# Designing a minibinder for a Shewanella DUF6916 domain-containing protein

The target, a DUF6916 domain-containing protein from Shewanella: MIDQANNLPIPSYQTFKQLIGKTVNVEDPQGNHLELIIDEIVTGSAHNQNYESFTTRLKDTLPNRVPQGCYTFSHPIIGKQWLFCSAISATQYEIVINREVEL

The starting minibinder: QLYSKIDLKPKPGPKKDKDVIAEPKPDGSIKLQVYASVDGKKYYQFEAEHKKMNEQQIINTAAGLKKALIRQIKLLQ

A model of the two together, with the target as the first chain:
Amino acid sequence: MIDQANNLPIPSYQTFKQLIGKTVNVEDPQGNHLELIIDEIVTGSAHNQNYESFTTRLKDTLPNRVPQGCYTFSHPIIGKQWLFCSAISATQYEIVINREVEL
Amino acid sequence: QLYSKIDLKPKPGPKKDKDVIAEPKPDGSIKLQVYASVDGKKYYQFEAEHKKMNEQQIINTAAGLKKALIRQIKLLQ
Repeated sequence: MIDQANNLPIPSYQTFKQLIGKTVNVEDPQGNHLELIIDEIVTGSAHNQNYESFTTRLKDTLPNRVPQGCYTFSHPIIGKQWLFCSAISATQYEIVINREVEL
Repeated sequence: QLYSKIDLKPKPGPKKDKDVIAEPKPDGSIKLQVYASVDGKKYYQFEAEHKKMNEQQIINTAAGLKKALIRQIKLLQ
């Protein structure tokens, strides 16, 4: 098995909700960065007190700047998070998050 | 890691119950392949490869890839 040197926990649903209306930095593999605004957090049908399932939706003011892929998303509240992001439209994106709620 | 464009064509894919395949490579990266179908007959694939994915990142990347793939397949209909 190959271990990662950095094993950051994924933030909770309540933590991501604190970011609604705020900007996050997105860094691509080439070191370029831009900002997206977290627009809403939508829970999935599997979401409950023991297992969180939600989608973070993000928006941009310019079109087509974030091709589908994995990026480093950062904000002081969530730290640096490596997440898969896909486009819903020219200016809208989503990140799917599933996490077990721990004790 | 970047997907600058999506060009969705049918792929030979798993015909059974393996719709997510995570393959560790010798260099420490992980190749993640996700298959989906909306008609149960034609299958389509997305894949991603990135270094240093932990299990949580694999689960979430696969979920995101699958949702994105289903969205694109529906646009082909």

All structures and effects described here came from computational predictions assessed at the binding interface, not from measurements.

## The binder's second strand and N-terminal loop

The first design carried Gly28Tyr, which was predicted to impair binding. Neither glycine nor tyrosine at this site in the binder's second strand touched the target steadily. However, the binder shifted, and its Met53 came away from target Trp82. The bulky ring may have acted indirectly, through the binder's own shape.

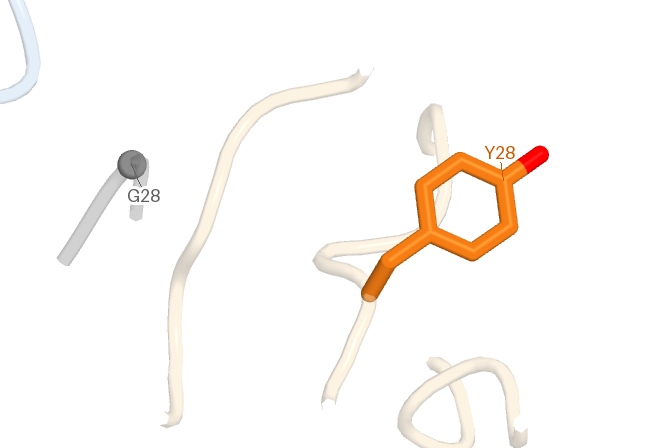
Gly28Tyr, with the old binder overlaid on the new pose and no target residue near enough to draw; close-ups show old side chains in gray, new ones in orange and target residues in blue. Only one of the repeated predictions is pictured each time, with dashes for its possible hydrogen bonds; the description keeps to bonds found in a majority of the models.

Leu2Met, Gly28Ser and Leu65Tyr together were expected to reduce affinity. Binder positions 2 and 28 stayed clear of the target, and the helix's Tyr65 lay against target Phe84 as leucine had. Binder Asn60 traded a hydrogen bond to target Asn98 for simple packing. Replacing Gly28 was common to both designs so far, but its share here could not be separated.

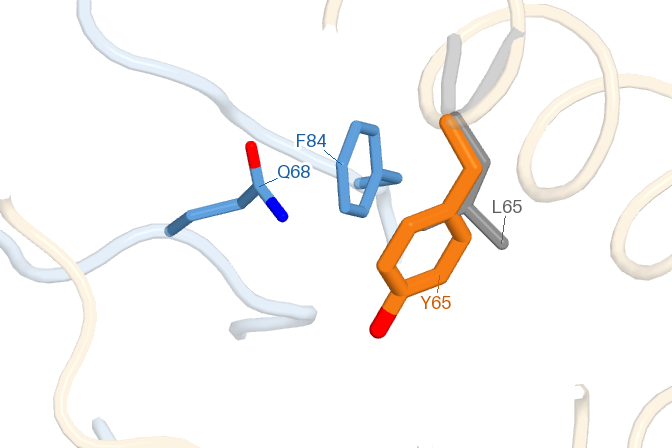
Leu65Tyr, with target Gln68 and Phe84.

Tyr3Arg, in the binder's N-terminal loop, left predicted binding about the same. Tyrosine had only grazed target Gln68, and arginine found no lasting partner. A hydrogen bond from binder Asn60 to target Asn98 disappeared again, this time without evident cost.

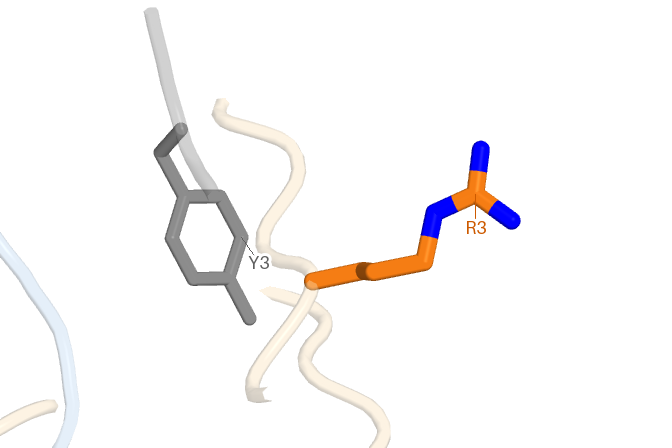
Tyr3Arg, with the old binder overlaid on the new pose and no target residue in range.

## The helix and neighbouring loops

The next design combined Leu2Gln, Gln57Val and Asn60Ala, and was predicted to impair binding severely. No reliable placement on the target emerged. In the starting helix, Gln57 had rested on target Trp82, while Asn60 had packed against target Ile97 and hydrogen-bonded to Asn98. Shorter, nonpolar replacements plausibly removed this support, though no single mutation could be blamed.

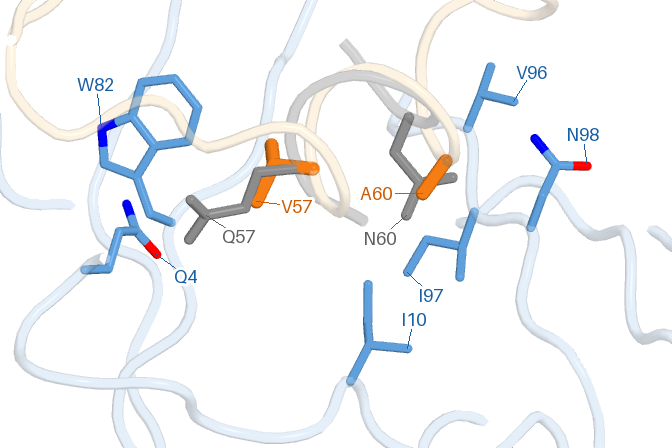
Asn60Ala and Gln57Val, overlaid on the earlier design's pose, with target Gln4, Ile10, Trp82, Val96, Ile97 and Asn98.

With Lys52Met, expected affinity was essentially unchanged. This binder loop position had no lasting contact as either residue, so exchanging a charge for a hydrophobic chain apparently offered the target nothing.

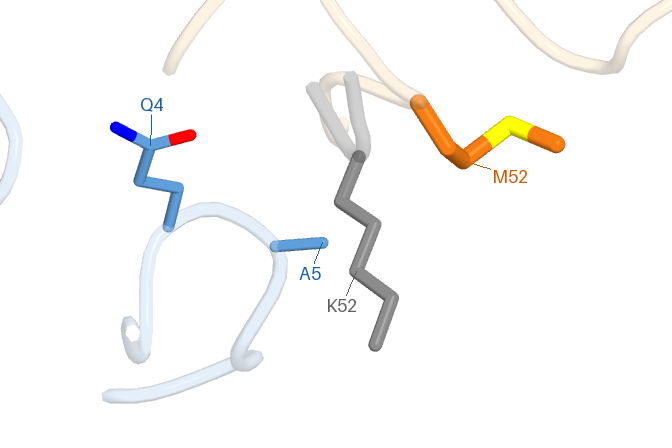
Lys52Met, with target Gln4 and Ala5.

Tyr3Lys made no appreciable difference to predicted binding. Like arginine, lysine gave up the faint touch on target Gln68 and gained nothing. In this arrangement, binder position 3 seemed largely outside the interface.

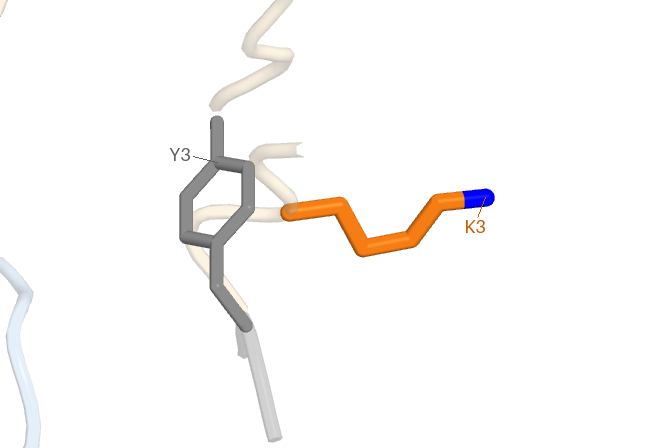
Tyr3Lys, with the old binder overlaid on the new pose and no target residue close enough to show.

A design with Phe46Tyr, Gly64Trp and Lys67Tyr was expected to reduce affinity sharply, and its complex could not be modelled with confidence. The binder's Phe46, in the third strand, had brushed target Gln68. In the helix, Gly64 had sat just above target Phe84 and Val96, where tryptophan probably lacked room. Tyrosine at 67 also removed the charge with which lysine had formed a salt bridge to target Glu94.

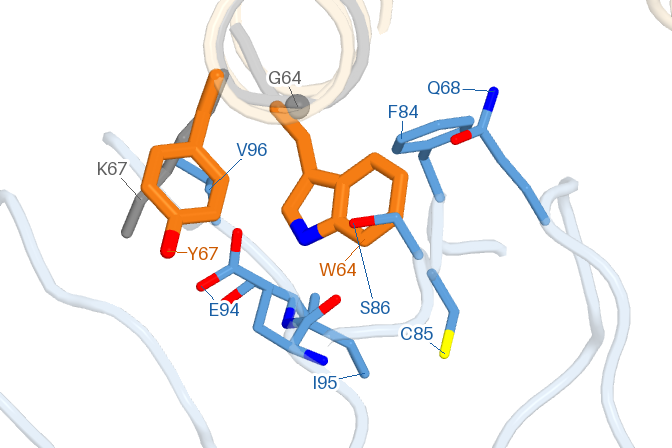
Gly64Trp and Lys67Tyr, overlaid on the earlier design's pose, with target Gln68, Phe84, Cys85, Ser86, Glu94, Ile95 and Val96.

Asn54Ser, Thr61Tyr and Gly64Tyr were together predicted to impair binding greatly, again leaving the binder's position uncertain. Its loop residue Asn54 had been free of the target, but Thr61 and Gly64 both faced target Phe84. Large rings there could have kept the helix from lying against the target's strands. Both designs that enlarged Gly64 fitted this reading, although neither tested it alone.

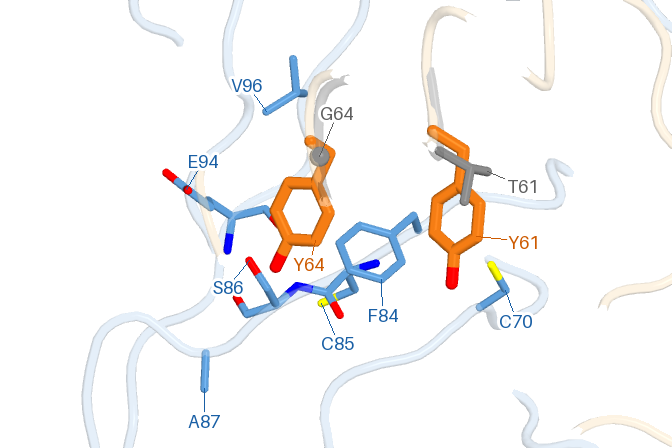
Gly64Tyr and Thr61Tyr, overlaid on the earlier design's pose, with target Cys70, Phe84, Cys85, Ser86, Ala87, Glu94 and Val96.

Predicted binding held roughly steady with Tyr3Asp, Pro12Lys and Thr61Val. The new loop residues, Asp3 and Lys12, did not engage the target. Valine, close to threonine in size and branching, kept the packing on target Phe84, suggesting that the hydroxyl at binder position 61 was dispensable.

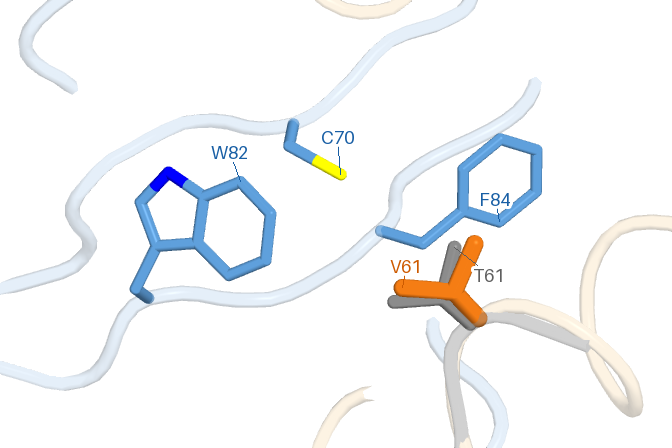
Thr61Val, with target Cys70, Trp82 and Phe84.

Leu65Ala was expected neither to enhance nor to reduce affinity. Alanine still reached target Phe84, and binder Phe46 now packed on that ring too. It may have made up for the shortened helix side chain.

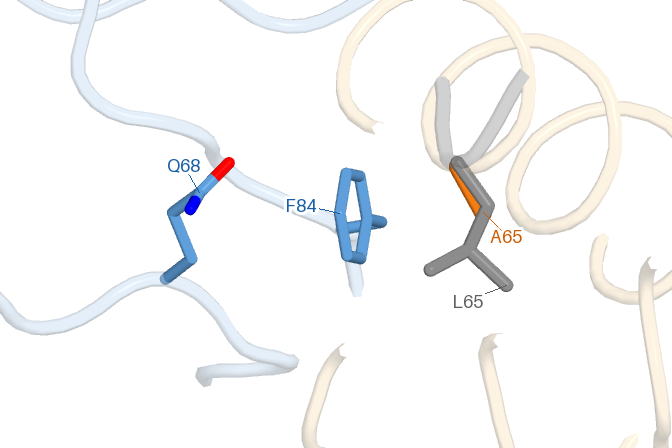
Leu65Ala, with target Gln68 and Phe84.

## The surface around target Cys70, Trp82 and Phe84

For Leu2Ile, predicted binding stayed near that of the starting design, which was still the running best. Isoleucine packed against target Cys70, whereas leucine had lacked a steady partner. An added contact thus did not necessarily bring an advantage.

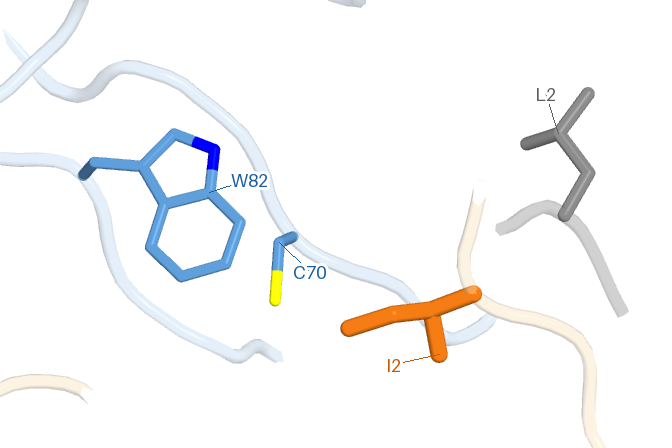
Leu2Ile, with the old binder overlaid on the new pose, beside target Cys70 and Trp82.

Lys16Ser, Ile30Val and His50Phe were jointly predicted to improve binding, and this design became the running best. Binder positions 16 and 30 remained away from the target. In the third strand, His50 had packed on target Trp82, and phenylalanine covered both Trp82 and Cys70, a nonpolar patch likely to suit its ring. The binder also shifted, bringing its Gln1 against target Arg65 and Pro67 and its Leu2 against target Val26. The gain could not be assigned to Phe50 alone.

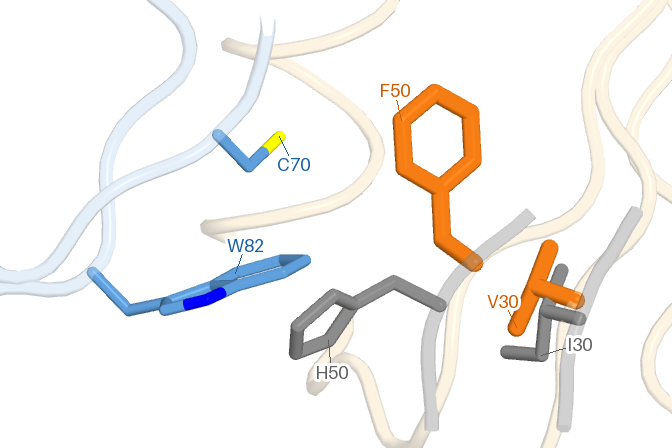
His50Phe and Ile30Val, with target Cys70 and Trp82.

On that background, Phe50Leu, Asn60His and Leu65Phe produced little change in expected affinity and were not kept. Leucine at binder position 50 lost both target Cys70 and Trp82. His60 retained target Ile97, added packing on Ile10, Leu83 and Phe84, and hydrogen-bonded to the backbones of Phe84 and Val96 instead of Asn98. Binder Phe65 stayed on target Phe84. Gains and losses may have cancelled.

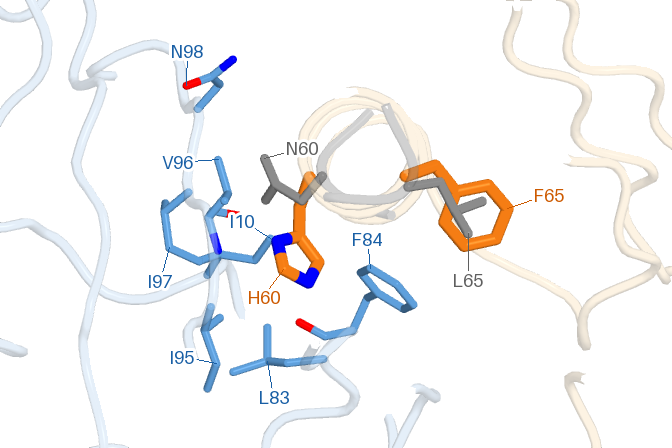
Asn60His and Leu65Phe, with target Ile10, Leu83, Phe84, Ile95, Val96, Ile97 and Asn98.

## The helix and loop near target Glu94 and Gln68

The single mutation Lys67Gln was expected to enhance affinity and was carried into the new running best. Lysine had hydrogen-bonded to target Thr55 and formed a salt bridge with Glu94. Glutamine hydrogen-bonded to Glu94 and packed against both it and Val96. A neutral amide may have suited this partly hydrophobic site better, while avoiding repulsion from the nearby target Arg57. Farther away, the backbone of binder Ile6 gained a hydrogen bond to target Gln68.

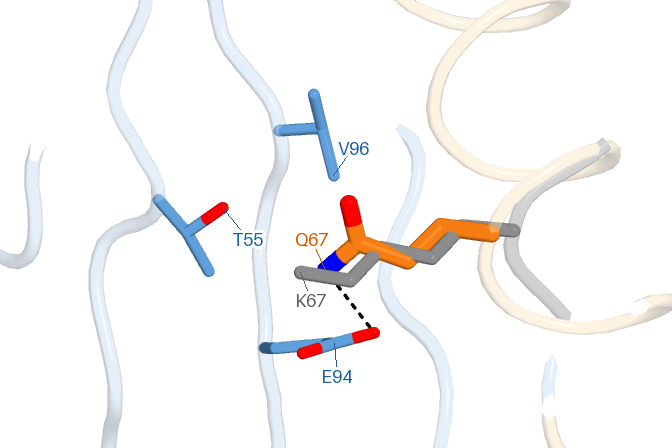
Lys67Gln, with target Thr55, Glu94 and Val96.

Ile6Leu had no clear effect on predicted binding and was set aside. The binder's loop kept its backbone hydrogen bond to target Gln68 and its packing on Gly69, while the side chain exchanged target Phe84 for Cys70. The two isomers seemed to serve about equally well.

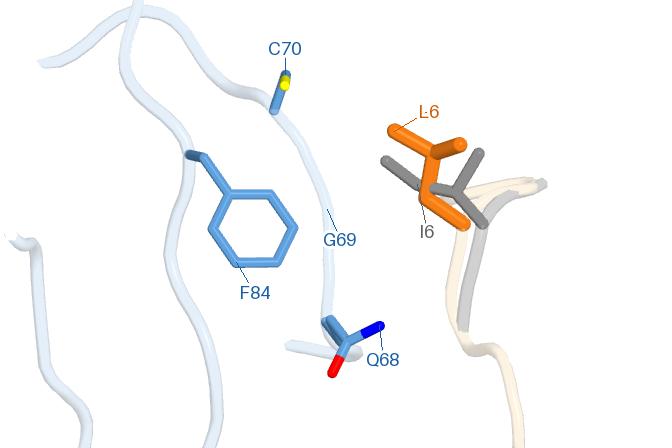
Ile6Leu, with target Gln68, Gly69, Cys70 and Phe84.

The helix mutations Gln56Asp, Ala63Asp and Ala68Gly were predicted to impair binding substantially. Binder Asp56 still touched target Ile10 but lost glutamine's hydrogen bond to the Asn98 backbone. Asp63 hydrogen-bonded to target Asn98 but gave up alanine's packing on Val96, and Gly68 lost a light contact with target Ser86. Binder Ile6 also lost its bond to target Gln68. Charges near hydrophobic residues and a helix loosened by glycine were both plausible causes.

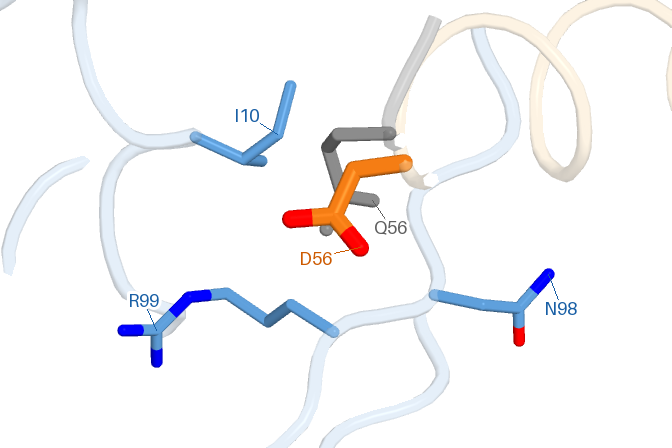
Gln56Asp, with target Ile10, Asn98 and Arg99.

## The binder's loops and their target partners

Ile6Leu returned alongside Gln33Tyr and Lys51Pro, a combination expected to enhance affinity, and all three entered the running best. Binder Leu6 kept its contacts with target Gln68 and Gly69, Tyr33 in the second strand stayed off the target, and Pro51 packed on target Trp82 as lysine had. Binder Met53 regained Trp82, and Ile59 met target Asn98. Because Ile6Leu alone had been neutral, the other mutations probably mattered. Proline may have stiffened its loop, but the contacts did not settle the cause.

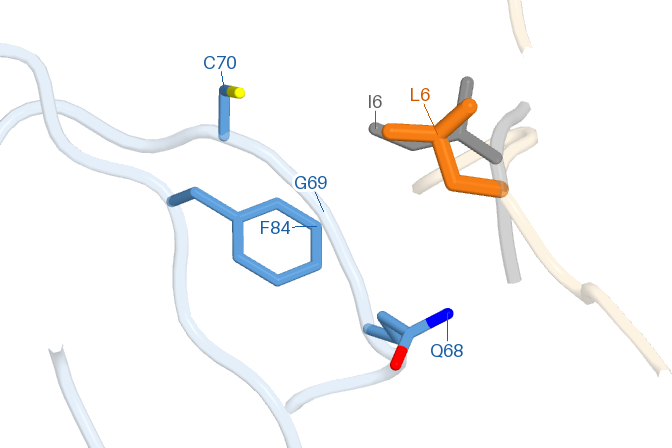
Ile6Leu, with target Gln68, Gly69, Cys70 and Phe84.

Leu2Glu, Tyr3Ile and Gln67Lys were together expected to reduce affinity greatly. In the running best, binder Leu2 had nestled among target residues including Val26, Leu34, Val66 and Tyr71, with a backbone hydrogen bond to Arg65. Binder Tyr3 had packed on target Gln30 and bonded through its backbone to Asp28. Glu2 and Ile3 kept none of this, probably because a hydrophobic pocket disfavors a carboxylate. Binder Lys67 restored the salt bridge to target Glu94 but sat near the like charge of Arg57. Positions that had tolerated change earlier had by now joined the interface.

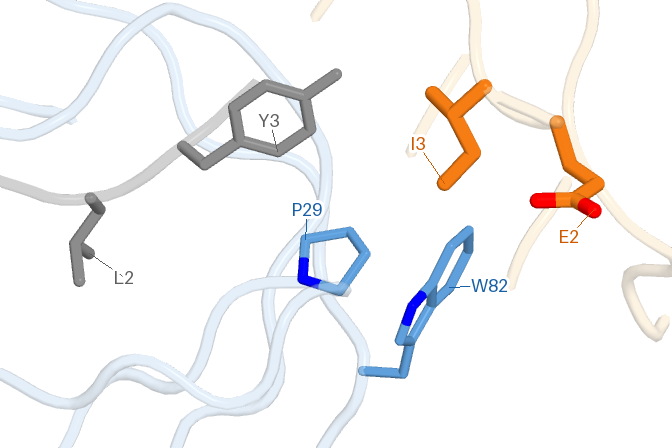
Leu2Glu and Tyr3Ile, with the old binder overlaid on the new pose, beside target Pro29 and Trp82.

Leu8Arg was predicted to impair binding. Leucine had only skimmed target Gln68, and arginine made no stable contact, yet the effects spread along the binder's loop. Its Leu2 lost target Asp28, its Ser4 lost target Pro67, and its Leu6 lost the backbone bond to target Gln68. Leu8 may have helped to hold the loop in place.

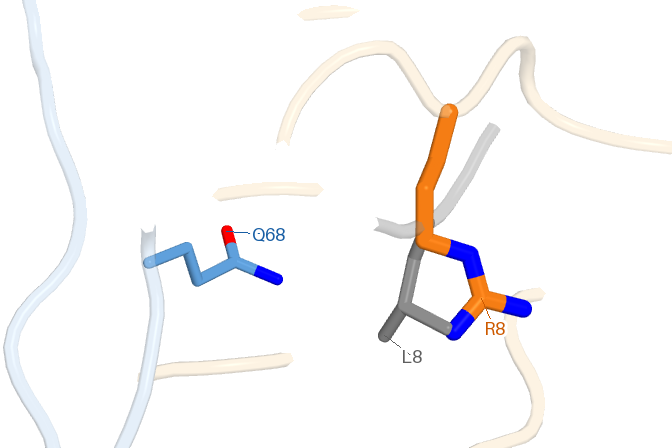
Leu8Arg, with target Gln68.

## What the target wants from a binder

The best design overall carried Ile6Leu, Lys16Ser, Ile30Val, Gln33Tyr, His50Phe, Lys51Pro and Lys67Gln. Its interface was modelled with confidence, and it was predicted to bind far better than the starting design.

Its sequence: QLYSKLDLKPKPGPKSDKDVIAEPKPDGSVKLYVYASVDGKKYYQFEAEFPKMNEQQIINTAAGLKQALIRQIKLLQ

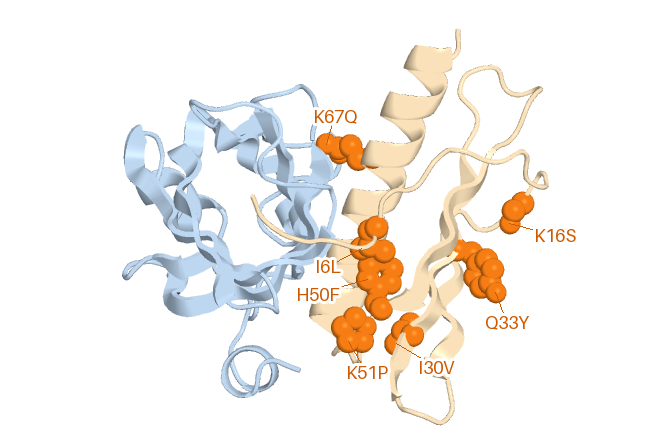
The final complex, with the target in pale blue, the binder in pale orange and side chains that differ from the start as orange spheres.

Along the binder's helix, the predictions favored polar side chains that could both pack and hydrogen-bond: Gln56 and Asn60 by target Ile10, Ile97 and Asn98, and neutral Gln67 by target Thr55, Glu94 and Val96. Binder Arg71 supplied a salt bridge to Glu94. Facing target Phe84 and Val96, the favored binder residues were compact, with threonine or valine at 61, alanine at 63 and glycine at 64. Position 65 accepted alanine as well as leucine.

Around target Cys70 and Trp82, the predictions favored mostly nonpolar cover from binder Phe50, Pro51 and Met53, joined by Gln57. In the N-terminal loop, they favored leucine at 2 for the pocket by target Val26 and Tyr71, leucine or isoleucine at 6, and leucine at 8, with backbone hydrogen bonds to target Asp28, Arg65 and Gln68.

The predictions disfavored tyrosine at binder position 28, arginine at 8 and lysine in place of Gln67, each seen in isolation. On evidence from combined mutations only, they also argued against large rings at 61 and 64, acidic residues at 2, 56 and 63, glycine at 68, and shortening Gln57 and Asn60 together.